Designing a minibinder against a Capnocytophaga effector binding protein

The target is an integron-associated effector binding protein domain-containing protein from Capnocytophaga, and the sequence shown may be just one domain of it.

Target sequence: MSKHLERLNNIYWSFSKKYYNTVEEFKKDIEEYNLSCENEKEWRLDELVVDEPKIEMQYMAWVDPEHILPNEELMEDDDIFEEEPDDDEYGYQVELAATLLPDNGKSFLGYELLMKVHNQQANKELGDHVFYEGTEIERGENGIAILPIYCGS

The site spans strands, loops and a stretch of helix, mixing aromatic, acidic and other side chains. A 93-residue minibinder meets it mainly through helix 1, strand 1 and helix 3.

Starting binder: SFERRRLESRFSNLLKKEFPDVQEVFRVFVIEDDRAILLILLNDGFRKATIKNGKIEVEKITLKEVFEVGEENAEEYGAKFLRHHVLHILKRR

The predicted pose of the binder on its target:
């Protein structure tokens, strides 16, 4: 695991429905969060963490069909919404794959990556699983970097 | 990975139906498809809930015991994240 991926796994965060318009806005909030936790690990994400012009973020959320964004694909069968909801209140708990692109077209600064991960989920219900618990880099069959986002309850 | 998260959600929802006043579910430890341990917060303190075959048993525990249960049951980095979650929630109350 690279040093930069290690920092992605040291930082604490709680996902929410707040949408961030700039990396600076997001950085302020997540740094305050980690300072308030007195996080003793090397967690600051001021460096590049993923040297890829495109990544696939994989995550779970509770959705109705209207929550599926243009840059997302269901990892489930397309007819999942024709079945009974998994829960009457929350709808369908599904796996999603989202394509994320860095602003510079080449690589992700850590705060930019995590902000985009946060924003990707901001229109969706996460239930008890709002606490970020790290990620890793896997390779798809076509060589794309795949980042599964782990969350705890 | 994602299958375990679905089981965690199922157990959490089962508990919440019986205890609708739950303030927080800190962690769901899935032992088997029909067995879980949950660490939760009610208005008057922490509880350890054990679910087996849909039957829920609940016992009052201390903060120290929350962390002990976490260390006994969490994989890899789970105890660290549990501690963070618990302390974060307590600071906001």
């Amino acid at each position: 695991m690279s040093k930069h991926l290690e920092r992605l796994n040291n930082i604490y965060w709680s996902f929410s429905k707040k949408y961030y318009n700039t990396v600076e806005e997001f950085k302020k909030d997540i740094e305050e969060y980690n300072l308030s936790c007195e996080n003793e690990k090397e967690w600051r994400l001021d460096e590049l963490v993923v040297d890829e012009p495109k990544i696939e973020m994989q995550y779970m959320a509770w959705v109705d069909p209207e929550h599926i964004l243009p840059n997302e694909e269901l990892m489930e069968d397309d007819d999942i919404f024709e079945e009974e909801p998994d829960d009457d209140e929350y709808g369908y708990q599904v796996e999603l794959a989202a394509t994320l692109l860095p602003d510079n077209g080449k690589s992700f600064l850590g705060y930019e990556l995590l902000m985009k991960v946060h924003n990707q989920q901001a229109n969706k219900e996460l239930g008890d699983h709002v606490f970020y618990e790290g990620t890793e880099i896997e390779r798809g069959e076509n060589g794309i970097a795949i980042l599964p986002i782990y969350c705890g309850s | 990975s994602f299958e375990r998260r679905r089981l965690e959600s199922r157990f959490s929802n089962l508990l919440k139906k019986e205890f609708p006043d739950v303030q927080e579910v800190f962690r769901v430890f899935v032992i088997e498809d029909d067995r879980a341990i949950l660490l939760i917060l009610l208005n008057d303190g922490f509880r350890k809930a054990t679910i087996k075959n849909g039957k829920i048993e609940v016992e009052k525990i201390t903060l120290k015991e929350v962390f002990e249960v976490g260390e006994e049951n969490a994989e890899e980095y789970g105890a660290k994240f549990l501690r963070h979650h618990v302390l974060h929630i307590l600071k906001r109350r």

All structures here are computer models, and every effect on binding is predicted from them rather than measured. In each round, a script mutates the best design so far, called the incumbent, and the result is compared with it.

Q: What does V25->N, in the binder's strand 1, do?

A: Predicted affinity is much lower, so the starting design remains the incumbent. V25 only grazes the target's D128 and S153, and the mutant has no reliable pose. Such light contacts do not explain the loss, though asparagine may support the strand less well than a branched, nonpolar valine.

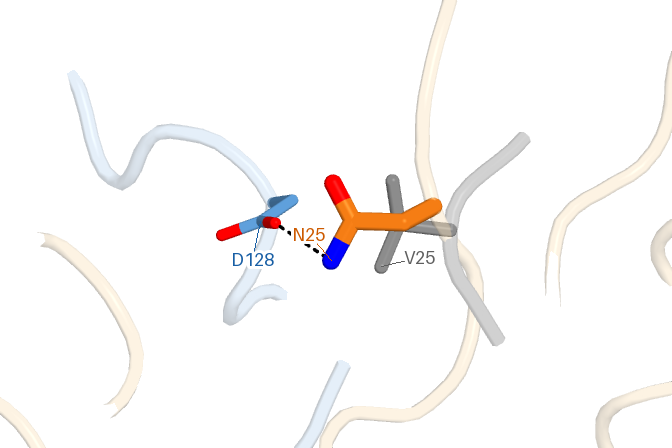
V25->N beside target D128, with the old side chain in gray, the new one in orange and target residues in blue. Throughout, dashed lines are the polar contacts of just the one model drawn; the text goes by what most predictions agree on, which may be fewer bonds.

Q: How does R5->K, in helix 1, fare?

A: It is predicted to bind more weakly and is dropped. R5 lies against target M60 and H129 and hydrogen bonds to the M60 backbone. Lysine still touches M60 but bonds to the target's C151 backbone instead, leaving H129, and binder E8 loses its hydrogen bond to H129 too. The charge is unchanged, so the lost contacts are the likelier cause.

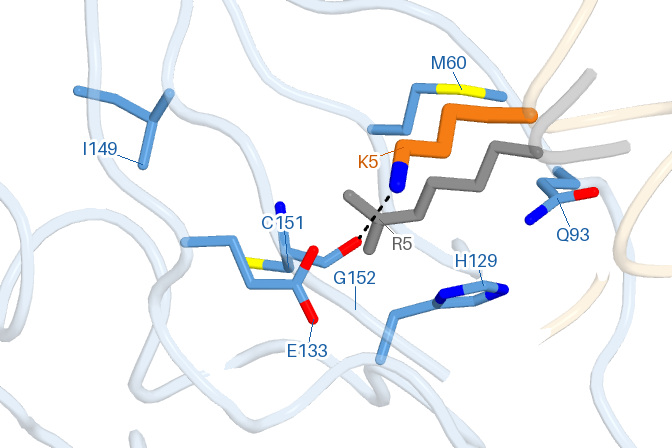
R5->K with target M60, H129 and C151.

Q: What about N13->D + F26->M, in helix 1 and strand 1?

A: The pair is expected to hurt badly and is discarded. Binder N13 just brushes target W62, D87 and Y90, while F26 brushes S153. The mutant cannot be placed with confidence. Aspartate might be repelled by D87, or methionine might unsettle the binder's fold, but the two effects cannot be separated.

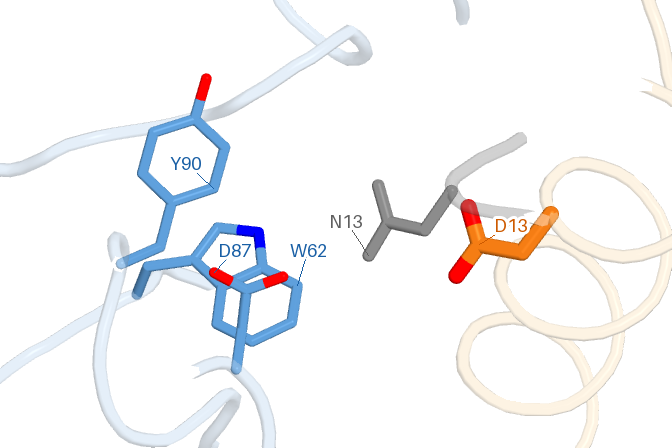
N13->D near target W62, D87 and Y90.

Q: What follows from R6->A + S9->A, both in helix 1?

A: Predicted affinity is lower, and the incumbent stays. Binder R6 rests on target M60, forms a salt bridge with E76 and hydrogen bonds to the Q93 backbone, while S9 also bonds to Q93. Alanine side chains can make none of these polar links, which may be why no dependable pose emerges.

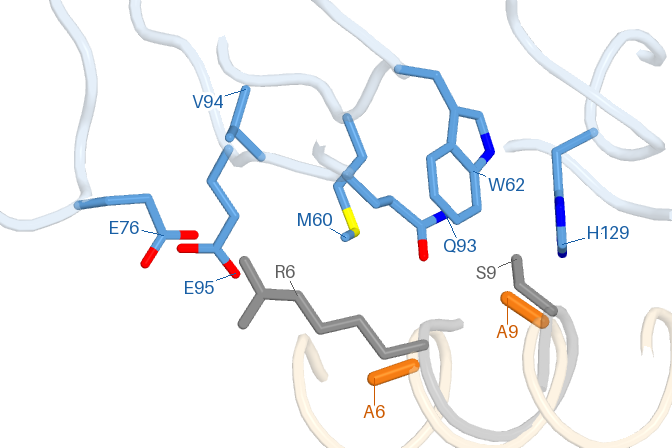
R6->A + S9->A laid onto the earlier design's pose, with target M60, E76 and Q93.

Q: How does F2->Y + H84->M, in helices 1 and 3, compare?

A: This variant is predicted to bind more weakly and is set aside. Binder F2 sits against target Q58, Y59, M60 and E95, whereas tyrosine keeps only M60 and E95. Binder H84 touches target Y12, Y33, C37 and F131 and hydrogen bonds to Y33, whereas methionine retains only Y12 and C37. Both positions lose contacts, so either could be responsible.

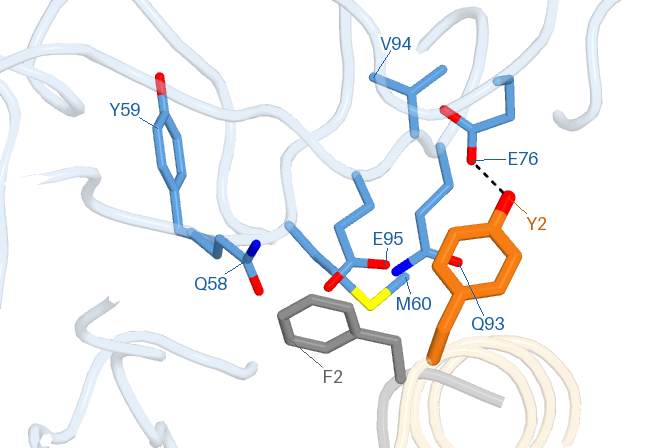
F2->Y with target Q58, Y59, M60 and E95.

Q: What happens with R5->Q + L87->I, in helices 1 and 3?

A: Predicted affinity is higher, and this becomes the incumbent. Binder Q5 gives up the bond to the target's M60 backbone but, unlike lysine, stays against both M60 and H129. Binder I87 reaches target C37, a nonpolar contact where leucine had nothing steady, and R6 gains a salt bridge with target E95. Position 5 evidently need not be charged, though neither mutation can take the credit alone.

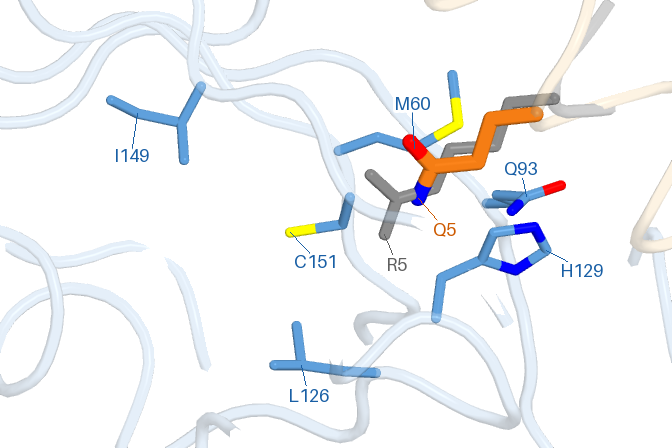
R5->Q with target M60 and H129.

Q: What do the charge reversals E8->R + K80->E, in helices 1 and 3, do?

A: They are expected to hurt and are not kept. Binder E8 hydrogen bonds to target H129, while arginine merely leans on it. Binder position 80 trades a hydrogen bond to the target's N9 backbone for a salt bridge with K41. That new pairing apparently fails to offset what is lost.

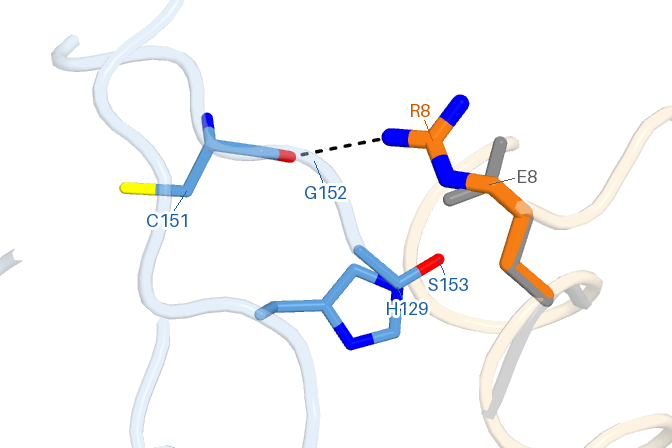
E8->R beside target H129.

Q: And N13->R + K16->R, both in helix 1?

A: The design is predicted to bind more tightly and takes over as incumbent. In the previous incumbent, N13 only hydrogen bonds to target D87. R13 lies against W62, D87 and Y90, forms salt bridges with D87 and E89, and hydrogen bonds to Y90. Binder R16 keeps lysine's salt bridge with target D128 and fits against it more closely, while binder K17 gains bridges to D87 and D88. Long, positive side chains seem well matched to these acidic loops and nearby rings, although the two mutations are not tested separately.

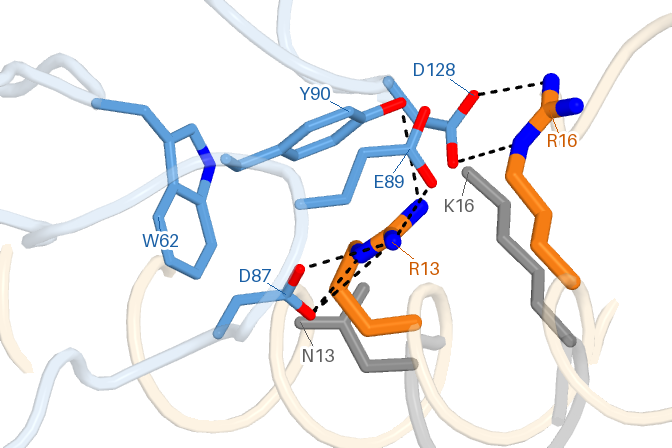
N13->R + K16->R with target W62, D87, E89, Y90 and D128.

Q: Where does Q5->W + R16->D, again in helix 1, lead?

A: Predicted affinity is far lower, so the incumbent holds. Binder W5 keeps target M60 and H129, adding C151 and a hydrogen bond to H129. D16, however, loses the salt bridge with target D128 and scarcely reaches Y90. Binder F2 also slips off target Q58 and P148, and R6 loses E95. A negative charge in place of D128's partner is a plausible cause, but the bulky tryptophan may also displace its neighbours.

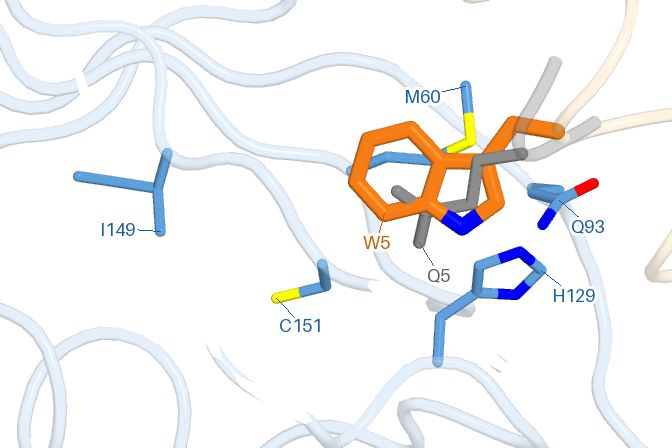
Q5->W with target M60, H129 and C151.

Q: What is the effect of V28->H, in strand 1?

A: It is expected to help and is carried forward. Histidine preserves valine's backbone hydrogen bond to target S153 and adds a bond through its polar side chain. Binder R27 now pairs backbone to backbone with S153, and Y77 bonds to target E133, although S9 loses a bond to H129. The gain probably comes from securing the end of the target chain against this strand.

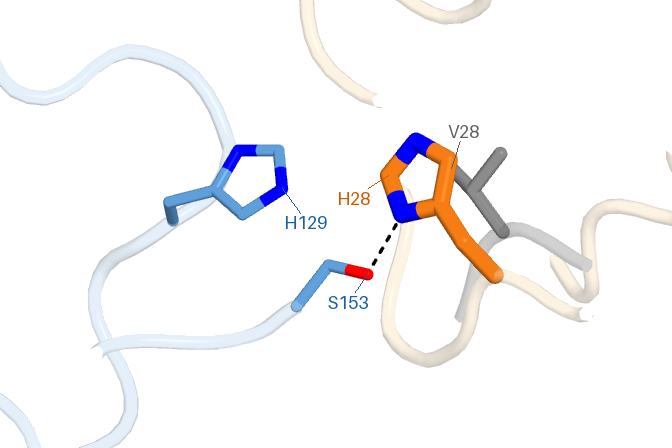
V28->H with target H129 and S153.

Q: How does S12->I + H85->K, in helices 1 and 3, turn out?

A: It is predicted to bind much more weakly and is rejected. Binder I12 touches target D128 but lacks the hydroxyl that let serine bond to it. K85 keeps histidine's contacts with target F131 and S153 and adds a salt bridge with E133. Meanwhile, binder R27 loses both its own E133 bridge and its backbone pairing with S153. Lysine may compete with R27, and isoleucine may leave D128 poorly partnered.

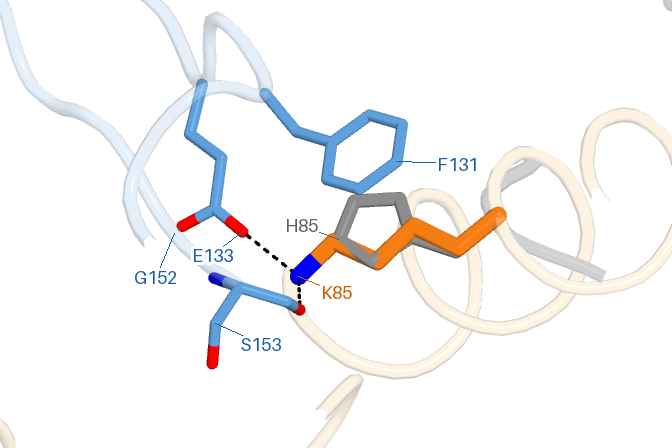
H85->K with target F131, E133 and S153.

Q: What comes of S1->M + K80->E, at the binder's N-terminus and in helix 3?

A: Predicted affinity is lower, and the incumbent is unchanged. M1 settles on target Y150, which serine hardly reaches. K80 has no steady contact in this incumbent, while E80 bonds to target Y12 and bridges to K41. The new contacts do not explain the decline, though binder Y77 does lose its bond to target E133.

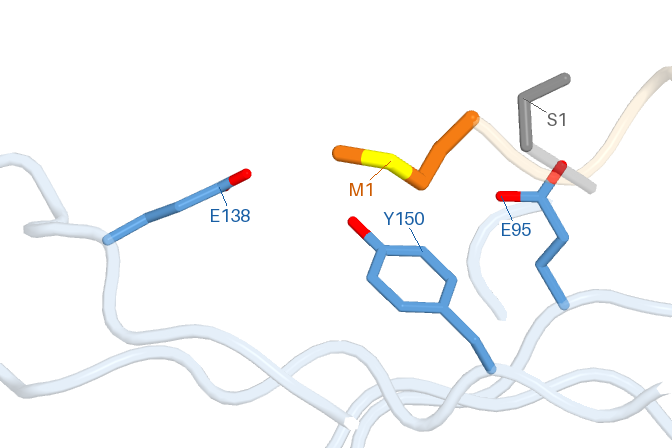
S1->M near target Y150, with the old binder laid onto the new pose.

Q: What about R6->K + H88->N, in helices 1 and 3?

A: These are expected to hurt greatly, and neither is kept. Binder K6 still touches target M60 but loses arginine's bridges to E76 and E95 and its bond to the Q93 backbone. N88 retains target Y33 but loses F131. The binder's R27 backbone pairing and Y77 bond also disappear. Arginine's broad, forked tip and histidine's ring may each span partners that the replacements cannot.

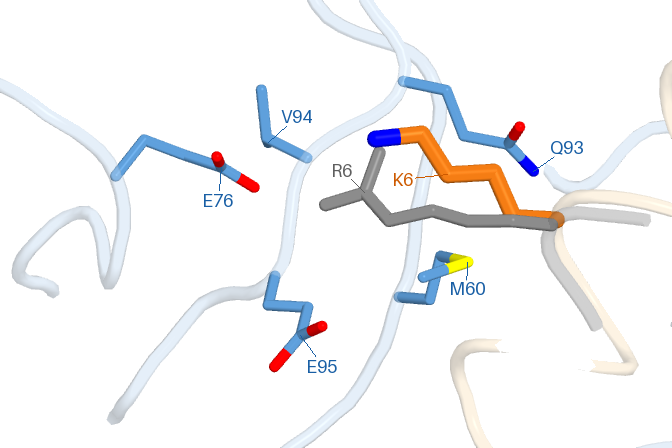
R6->K with target M60, E76, Q93 and E95.

Q: How does S1->M + R27->G, at the N-terminus and in strand 1, compare?

A: It is predicted to bind more weakly and is dropped. Binder M1 now rests on target P148. G27 keeps the backbone pairing with target S153 but has no side chain to bridge to E133, and its flexibility may also loosen the strand.

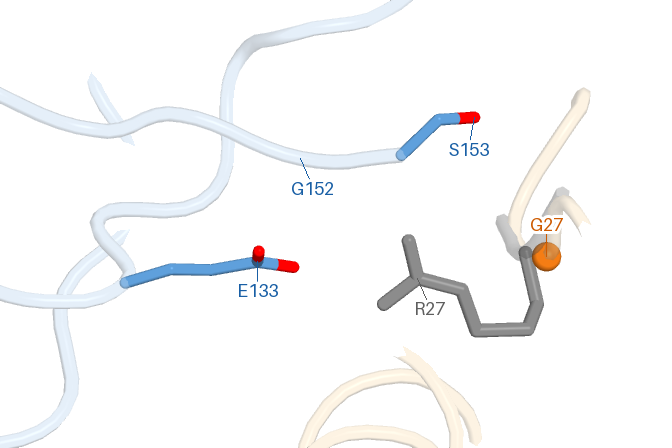
R27->G with target E133 and S153.

Q: What does S1->M do alone?

A: Predicted affinity is about the same, so the incumbent stands. Binder M1 lies on target P148 and F2 picks up Y150, with no clear benefit. This suggests that K80->E and R27->G account for the losses when each is paired with S1->M.

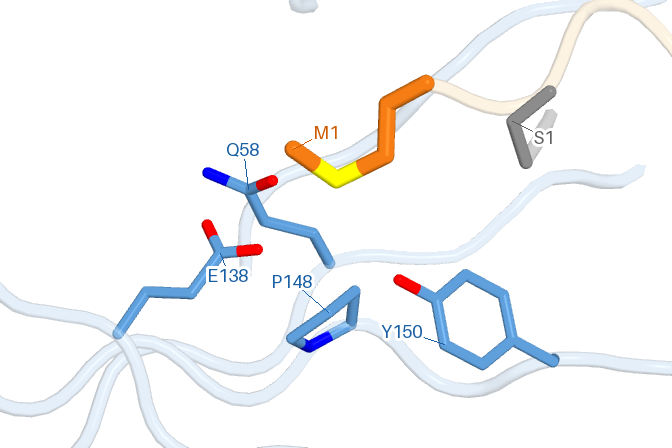
S1->M near target P148 and Y150, with the old binder laid onto the new pose.

The overall best design carries R5->Q + N13->R + K16->R + V28->H + L87->I. Its modelled interface is confident, and it is predicted to bind far more tightly than the start.

Final binder: SFERQRLESRFSRLLRKEFPDVQEVFRHFVIEDDRAILLILLNDGFRKATIKNGKIEVEKITLKEVFEVGEENAEEYGAKFLRHHVIHILKRR

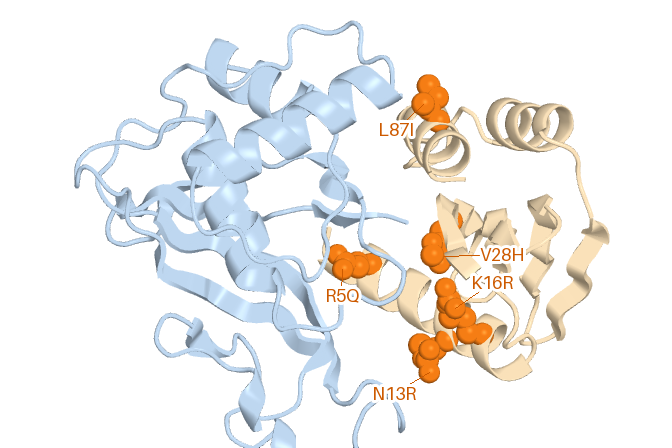
The final complex, with the target in pale blue, the binder in pale orange and side chains that differ from the start as orange spheres.

So what does this target want? The predictions favor positive side chains facing its acidic patches: binder R6 at target E76 and E95, R13 at D87 and E89, R16 at D128, K17 at D87 and D88, and R27 at E133. They favor hydrogen-bonding groups at binder 8, 9, 12 and 28, facing target H129, Q93, D128 and S153. Close packing comes from binder F2 and Q5 around target M60, I87 against C37, and histidines at 84, 85 and 88 around Y33 and F131.

The predictions argue against lysine at binder 5, asparagine at 25 and, by inference, glycine at 27 and glutamate at 80. Acids at 13 or 16, shorter side chains at 6 and replacements for the helix 3 histidines also look unfavorable, though these appear only alongside other mutations. Above all, the models favor new contacts that leave the existing network largely intact.